Designing a minibinder against a winged helix-turn-helix protein

The target is a winged helix-turn-helix domain-containing protein from Eubacteriales.

Target sequence: MTHHEFAVLAYLARHPGWVFSASQIYEAVWDRDGEHCGTAVASVISQIRRKLTPDTPKGGYIRTVLGSGYKFESVI

Starting binder sequence: MAEEIYRMVKEAFRDGDLSPAELARIIARTLVRRGMSFDDLIDLGERVNNLGENDPNASDEFKRYHAQFMIHYVISVVEETRRKERAQ

A model of the two together, with the target as the first chain:
């Protein structure tokens, strides 16, 4: 995985079920100068989802919460 | 420890008996049972991830297996940590 892919996944996994905005994820993983953060975060999330196994449920372990952001969803 | 885990990933890929998800669950469960913290397990995972990203001998097929292992490693660390907490 790229550095940003691993870091985003780990950031979300730290607090399962918590919703983080794109700007929160970007500030935690990138530097603070990124005013165009939504595209970068969405691209990384898409790349993580593509690397999940085919038997992973659609949306997988990373959920988009429309209008709010992203969360790590554990089945346990 | 990261080099040992990376060797295990290479061996599992070569042997073909375990999916990335199955291997990740086995390793994460073992390490959680040894008492490693979430932060230590993430730091270890970052080192294993870097070993794969920086390996000049890794094939594209292996890199895909290793990336899937890394994703499922993080997932399994969360699941095994929560499972251990609920059992206590």
């Amino acid at each position: 995985m790229t550095h940003h892919e691993f870091a985003v996944l780990a950031y979300l996994a730290r607090h399962p079920g918590w919703v983080f905005s794109a700007s929160q994820i970007y500030e935690a993983v990138w530097d603070r100068d990124g005013e165009h953060c939504g595209t970068a975060v969405a691209s990384v999330i898409s790349q993580i989802r593509r690397k999940l196994t085919p038997d992973t449920p659609k949306g997988g372990y990373i959920r988009t919460v429309l209008g709010s952001g992203y969360k790590f969803e554990s089945v346990i | 420890m990261a080099e040992e885990i990376y060797r295990m990933v290479k061996e599992a890929f070569r042997d073909g008996d375990l999916s990335p998800a199955e291997l990740a669950r086995i390793i994460a469960r073992t390490l959680v049972r040894r008492g490693m913290s979430f932060d230590d397990l993430i730091d270890l995972g970052e080192r294993v991830n870097n070993l794969g990203e920086n390996d000049p001998n890794a094939s594209d097929e292996f890199k895909r297996y290793h990336a899937q292992f890394m994703i499922h490693y993080v997932i399994s660390v969360v699941e095994e940590t929560r499972r251990k907490e609920r059992a206590q």

All structures and effects on binding described here come from computer prediction, not from experiments.

Q: With the starting design as the incumbent, what happens when binder Glu53 changes to Asp in helix 3 and Ala67 to Gln in helix 4?

A: Predicted affinity falls. Glu53 hydrogen-bonds to the backbone of target Met1, whereas the shorter Asp only grazes that residue. Gln67 lies against target Lys51, as Ala does. The lost bond may matter, but neither substitution is tested alone.

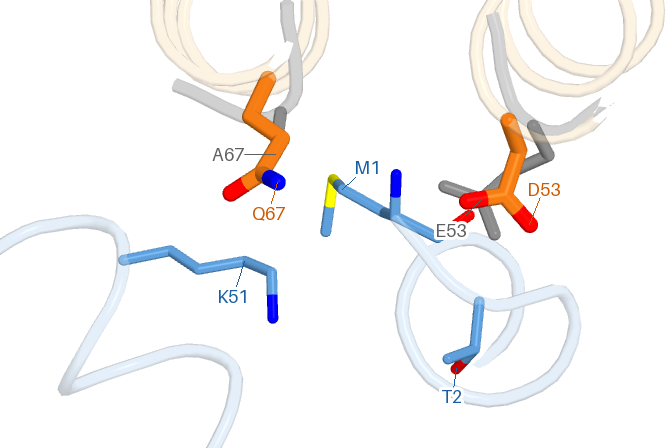
Glu53 to Asp and Ala67 to Gln near target Met1, Thr2 and Lys51, with old side chains gray, new ones orange and target residues blue. Throughout, dashed lines are the polar contacts of just the one model drawn; the text follows the consensus of the predictions, so the two can differ.

Q: How does changing Glu46 to Lys, in helix 3, affect binding?

A: Predicted affinity is essentially unchanged, so the incumbent stays. Both side chains rest on target Phe6, which suggests that their carbon stems matter more here than their charge.

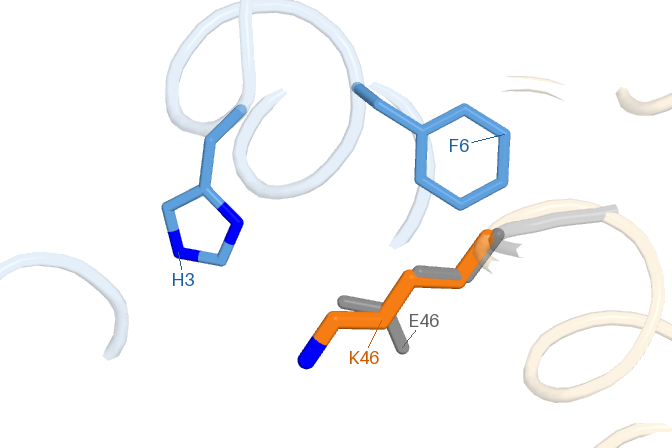
Glu46 to Lys beside target His3 and Phe6.

Q: What follows from Asn49 to Gly and Glu53 to Lys in helix 3, with Met70 to Leu and Glu79 to Asp in helix 4?

A: The candidate is predicted to bind much more weakly. Positions 49 and 53 both lose their hydrogen bonds to the backbone of target Met1, and Leu70 gives up Met70's contact with target Phe6. Asp79 gains a hydrogen bond to target Ser74, but the damage at the target's N-terminus probably dominates.

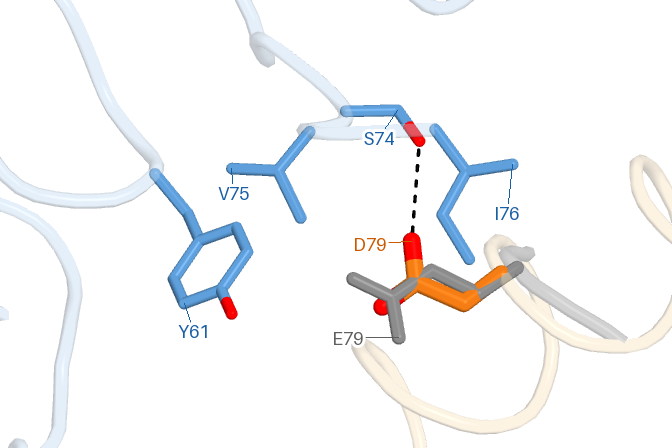
Glu79 to Asp with target Tyr61, Ser74, Val75 and Ile76.

Q: What if Asn49 to Gly is paired with Arg82 to Ala, toward the end of helix 4?

A: Predicted affinity drops sharply. Gly49 loses Asn's hold on target Met1 and Phe6, and Ala82 loses Arg's hydrogen bond to the backbone of target Ile76. Glycine also tends to destabilize helices. Either substitution could contribute.

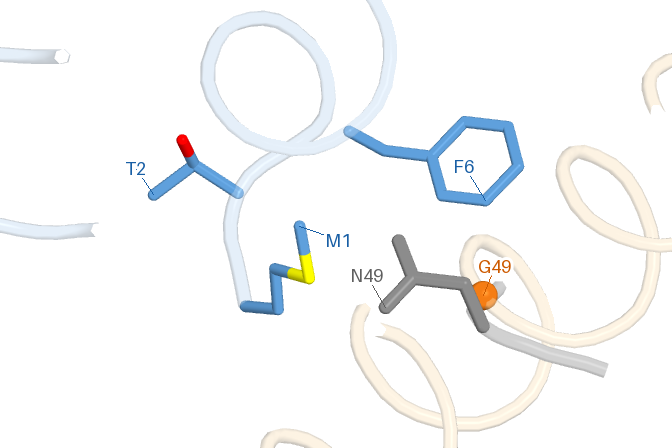
Asn49 to Gly near target Met1, Thr2 and Phe6.

Q: What is the effect of Ile71 to Ala, within helix 4?

A: This substitution is predicted to strengthen binding, and the candidate becomes the incumbent. Ile touches target Met1, Leu9, Lys51 and Leu52, while Ala keeps only Met1 and Leu52. However, binder Gln68 now meets target Lys51, and binder His72 and Ile75 reach target Leu52. The smaller side chain probably lets the helix settle closer.

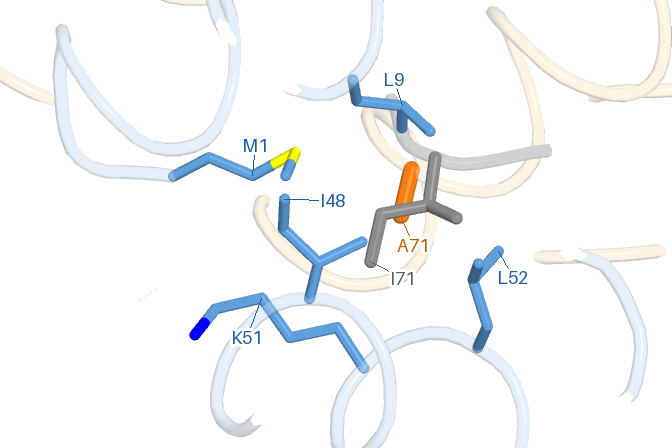
Ile71 to Ala among target Met1, Leu9, Ile48, Lys51 and Leu52.

Q: How does Asn49 to Met fare?

A: It is predicted to weaken binding. Met still touches target Met1 and Phe6 and adds His3, but its side chain cannot replace Asn's hydrogen bond to the Met1 backbone. Together with the Gly candidates, this suggests that the polar amide is valuable here.

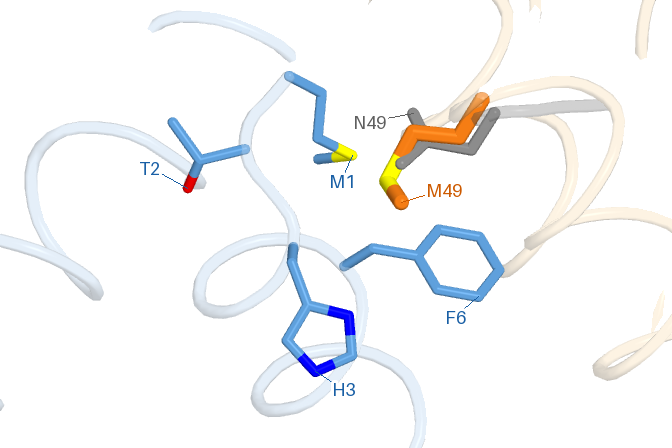
Asn49 to Met beside target Met1, Thr2, His3 and Phe6.

Q: What about Arg86 to Val, near the binder's C-terminus?

A: Predicted affinity holds level, and the incumbent is kept. In that design Arg86 only brushes target Ile76, so little appears to be lost when Val makes no lasting contact.

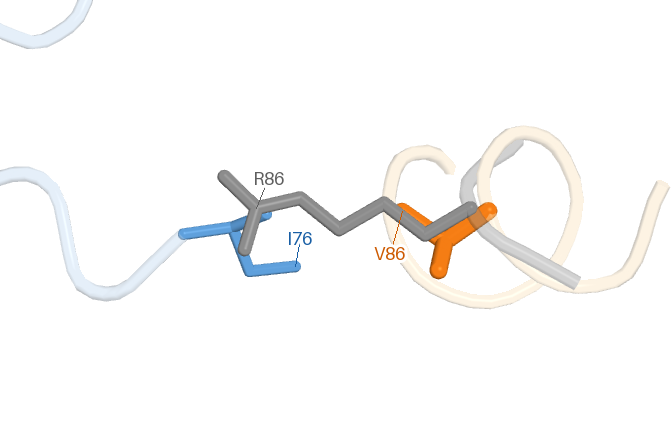
Arg86 to Val near target Ile76.

Q: What do Val74 to Thr and Arg83 to Gly, both in helix 4, do together?

A: The pair is predicted to weaken binding. Binder Val74 nestles against target Phe6 and Leu9, but Thr retains only Leu9. A hydroxyl probably suits this greasy patch poorly. Arg83 has little contact to lose, although Gly could loosen the helix.

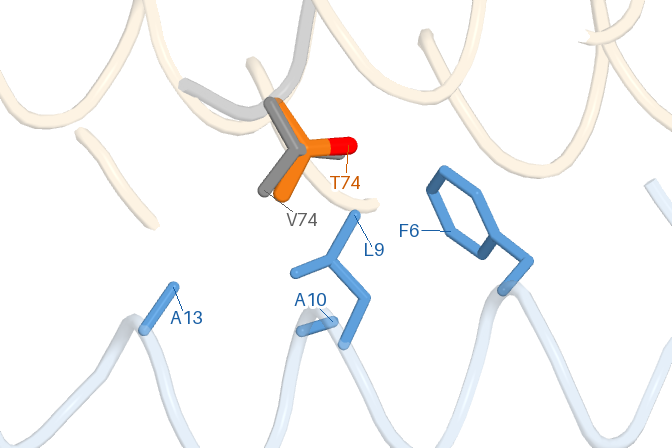
Val74 to Thr facing target Phe6, Leu9, Ala10 and Ala13.

Q: What results from Gly45 to Trp in helix 3, with His72 to Trp, Arg82 to Leu and Arg86 to Ile in helix 4?

A: Predicted affinity falls steeply. Trp45 reaches target Met1 and Phe6, while binder Asn49 stops packing on both, as though displaced. Trp72 extends from target Leu52 to Asp55, Thr56 and Tyr61. Leu82 loses the hydrogen bond to target Ile76, and position 86 remains marginal. New contacts from large rings may come at the expense of existing ones.

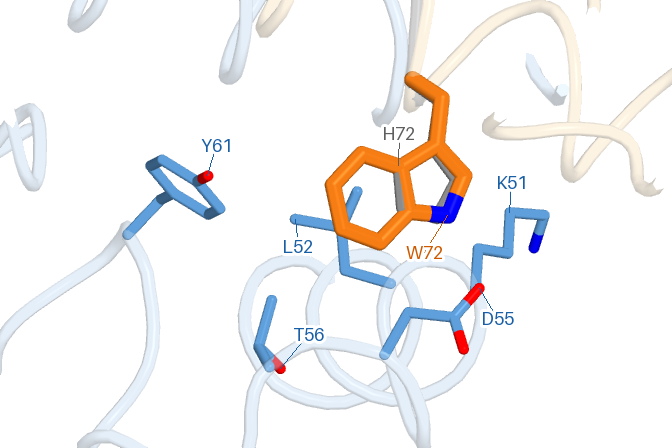
His72 to Trp with target Lys51, Leu52, Asp55, Thr56 and Tyr61.

Q: How does Asp39 to Lys, in helix 3, perform alongside Arg83 to Phe?

A: This candidate is predicted to bind more weakly. Asp39 forms a salt bridge with target Arg14, which the positively charged Lys cannot make. Phe83 finds no stable partner, so the broken bridge is the likelier cause.

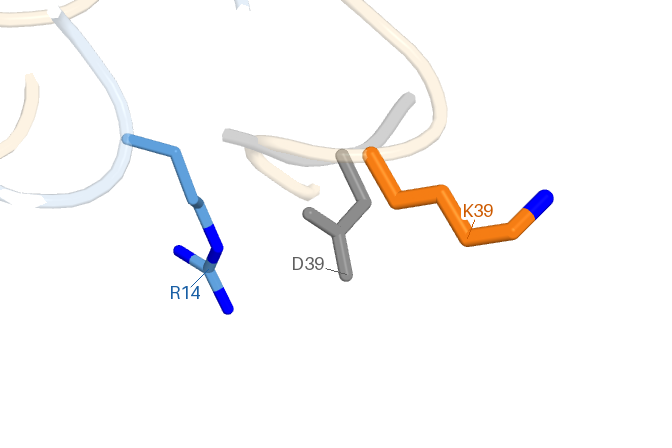
Asp39 to Lys near target Arg14.

Q: What comes of Phe38 to Gln in helix 3, with Gln68 to Leu, Glu79 to Leu and Arg82 to Phe in helix 4?

A: Predicted affinity declines. Gln38 largely loses Phe's contact with target Arg14, and Phe82 gives up Arg's contacts with target Pro16 and Ile76. Leu68 stays on target Lys51, while Leu79 shifts from target Ile76 to Tyr61 and Ser74. A new salt bridge from binder Asp43 to target Arg14 apparently does not compensate.

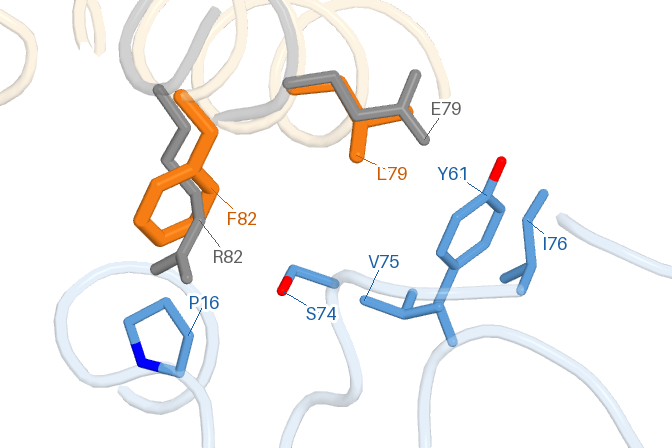
Glu79 to Leu and Arg82 to Phe near target Pro16, Tyr61, Ser74 and Ile76.

Q: What if helix 4 takes Met70 to Leu, Val74 to Tyr, Glu79 to Asp and Arg86 to Phe?

A: Binding is predicted to weaken greatly. The binder cannot be placed reliably on the target, so no new contacts can be read. Tyr may be too large for Val74's site against target Phe6 and Leu9, but that is conjecture.

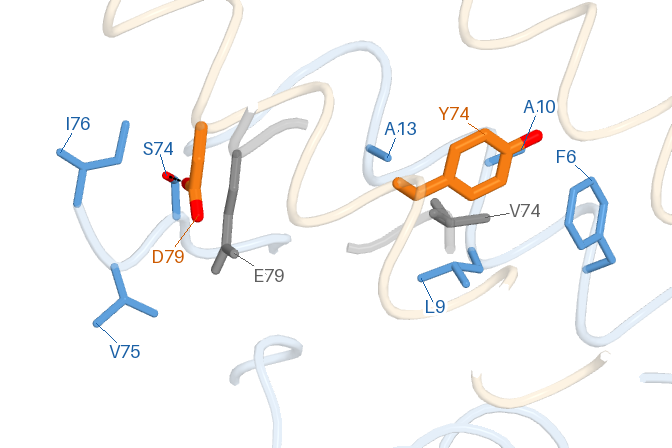
Val74 to Tyr and Glu79 to Asp with target Phe6, Leu9, Ser74 and Ile76.

Q: What does Ile75 to Trp, in helix 4, do on its own?

A: Predicted affinity falls. Ile fits against target Leu52, Tyr61 and Phe72, whereas Trp touches only Phe72. The large ring probably cannot sit in this hydrophobic hollow.

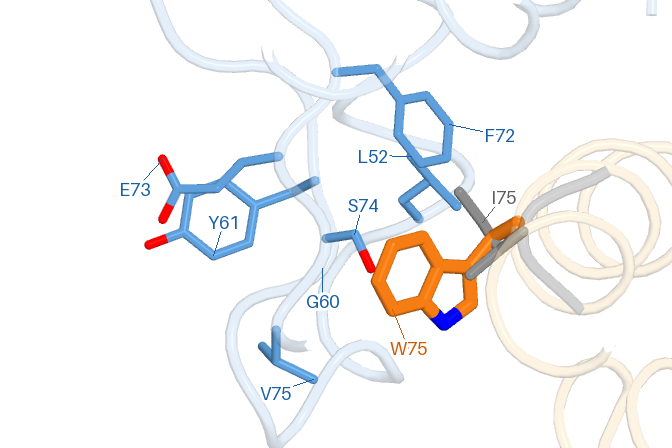
Ile75 to Trp near target Leu52, Tyr61 and Phe72.

Q: How do Ala71 to Asn and Ile75 to Leu fare together?

A: The candidate is predicted to bind far more weakly. Asn71 hydrogen-bonds to the backbone of target Ile48 but loses Met1, and Leu75 loses target Leu52. Extra bulk at 71 and different branching at 75 may both disturb the fit.

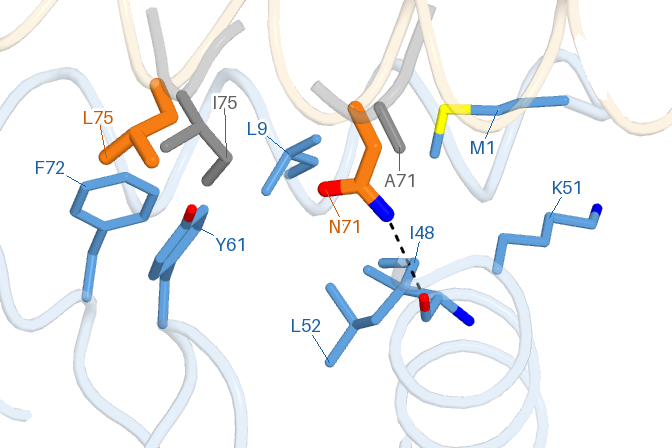
Ala71 to Asn and Ile75 to Leu among target Met1, Ile48, Leu52, Tyr61 and Phe72.

Q: What happens with Ile75 to Val and Glu79 to Asp?

A: Predicted affinity rises, and this candidate becomes the incumbent. Binder Val75 keeps target Leu52, Tyr61 and Phe72 with less bulk. Asp79 stays against target Ile76 and adds a hydrogen bond to Ser74. Asp79 also appears in two much poorer candidates, so it does not ensure a gain, and the credit cannot be divided.

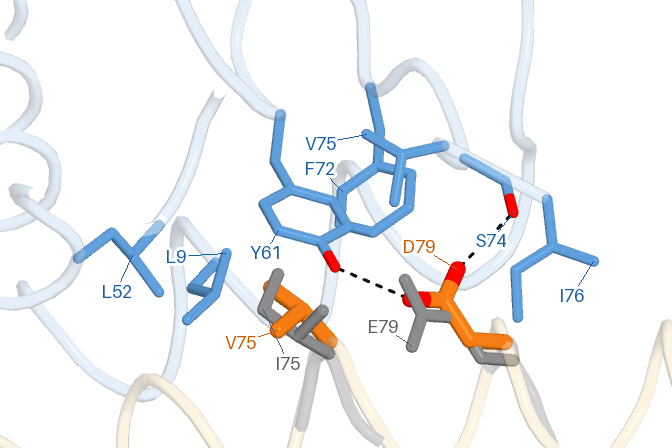
Ile75 to Val and Glu79 to Asp with target Leu52, Tyr61, Phe72, Ser74 and Ile76.

Q: What is the outcome of Phe38 to Tyr with Val75 to Leu?

A: Predicted affinity falls a long way. Tyr38 trades contact with target Ala13 for a hydrogen bond to the Ala10 backbone. Leu75 touches the same residues as Val, though binder Val78 loses target Phe72. The contacts hardly explain so large a drop, but Leu75 has now featured in two such declines.

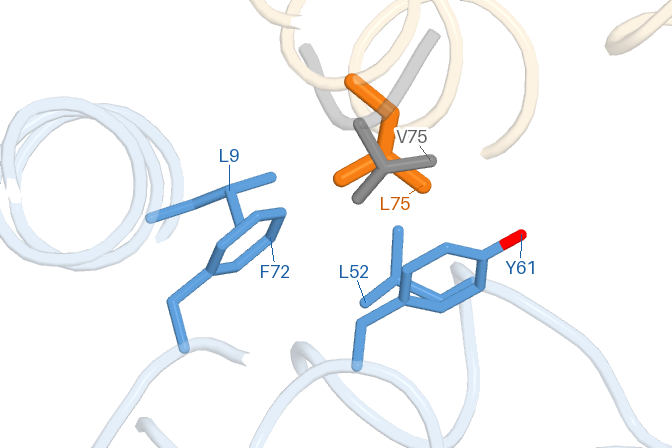
Val75 to Leu among target Leu9, Leu52, Tyr61 and Phe72.

Q: How does the binder respond to Phe38 to Lys, Ala67 to Ser, Arg82 to Ile and Arg83 to Leu?

A: It is predicted to bind more tightly, and all four substitutions pass into the new incumbent. Lys38 adds a hydrogen bond to the backbone of target Arg14, and Ser67 adds one to that of target Met1. Ile82 and Leu83 both make hydrophobic contact with target Ile76, while binder Asp43 gains a salt bridge to target Arg14. Any of these could contribute.

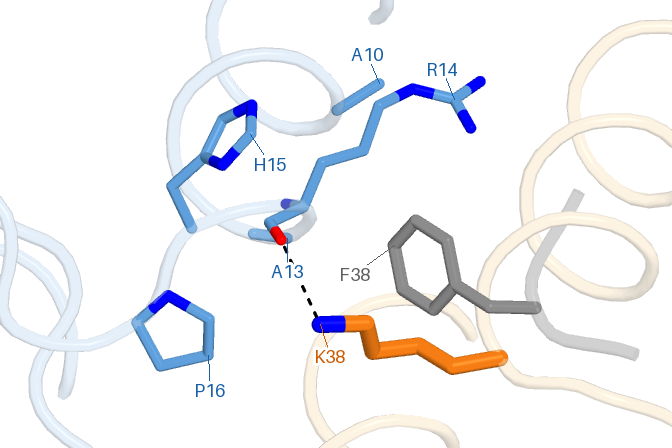
Phe38 to Lys beside target Ala13, Arg14, His15 and Pro16.

Q: What follows from Lys38 to Glu, Ser67 to Gln, His72 to Tyr and Leu83 to His?

A: These substitutions are predicted to weaken binding severely. Positions 38 and 67 lose their hydrogen bonds to the target backbone, and His83 only skims target Ile76. Tyr72 gains a bond to the backbone of target Leu52, apparently too little to compensate. Despite its opposite charge, Glu38 scarcely meets target Arg14.

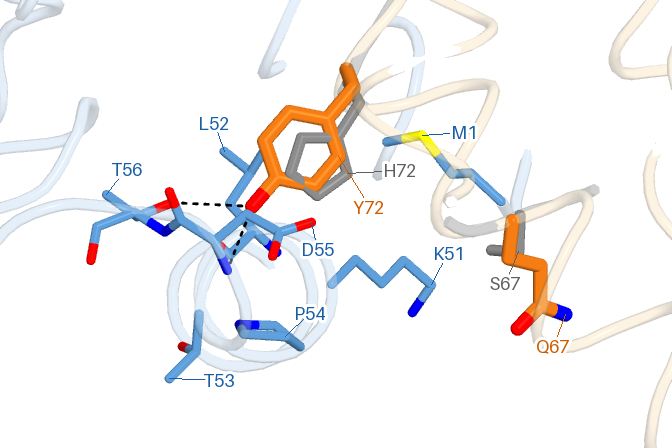
His72 to Tyr and Ser67 to Gln near target Met1, Lys51 and Leu52.

Q: What if helix 3 takes Lys38 to Tyr, Asp39 to Glu, Glu46 to Ile and Glu53 to Met?

A: Predicted affinity barely moves, and the incumbent remains. Tyr38 hydrogen-bonds to the backbone at target Ala10 and Arg14, Glu39 preserves the salt bridge, and Ile46 stays on target Phe6. Met53 exchanges the bond to target Met1 for contact with Thr2 and His3, and binder Asp43 loses its bridge. Gains and losses may cancel.

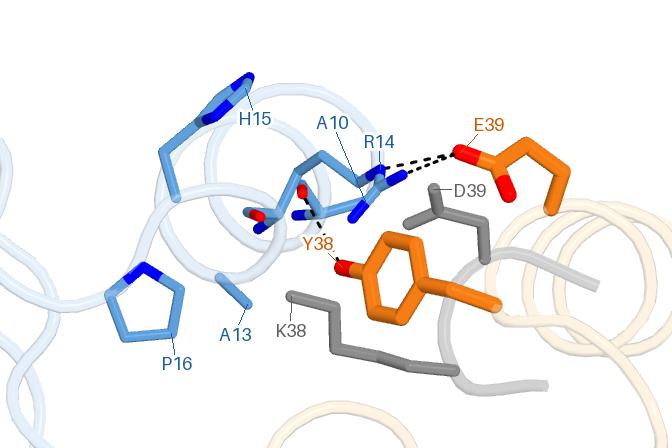
Lys38 to Tyr and Asp39 to Glu near target Ala10, Ala13 and Arg14.

The best design overall carries Lys38, Ser67, Ala71, Val75, Asp79, Ile82 and Leu83. It has a confidently modelled interface and is predicted to bind far more tightly than the starting design.

Final binder sequence: MAEEIYRMVKEAFRDGDLSPAELARIIARTLVRRGMSKDDLIDLGERVNNLGENDPNASDEFKRYHSQFMAHYVVSVVDETILKERAQ

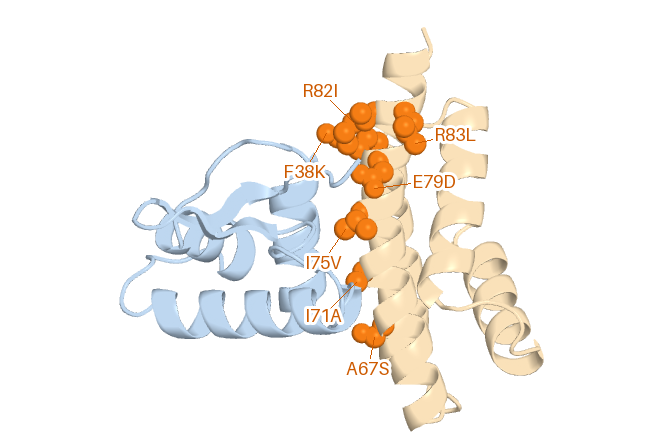
The final complex, with the target pale blue, the binder pale orange and side chains that differ from the start as orange spheres.

The predictions favor compact nonpolar side chains in the middle of binder helix 4: Ala71 against target Met1 and Leu52, Val74 against target Phe6 and Leu9, and Val75 against target Leu52, Tyr61 and Phe72. Binder Met70 helps cover target Met1 and Phe6. Only Ala71 shows a predicted gain in isolation.

Around this core, the predictions favor hydrogen bonds to the backbone of target Met1 from binder Asn49 and Ser67, with Glu53 apparently more replaceable. Target Arg14 suits an acidic residue at binder position 39 and a backbone hydrogen-bond donor, such as Lys or Tyr, at 38. At the far end, binder Asp79 bonds to target Tyr61 and Ser74, while hydrophobic residues at 82 and 83 cover target Ile76. Binder positions 46 and 86 appear tolerant.

The predictions disfavor replacing binder Asn49, placing a positive charge at 39, putting Thr or Tyr at 74, and using anything larger than Ala at 71 or Leu or Trp at 75, although several of these were tried only in combination.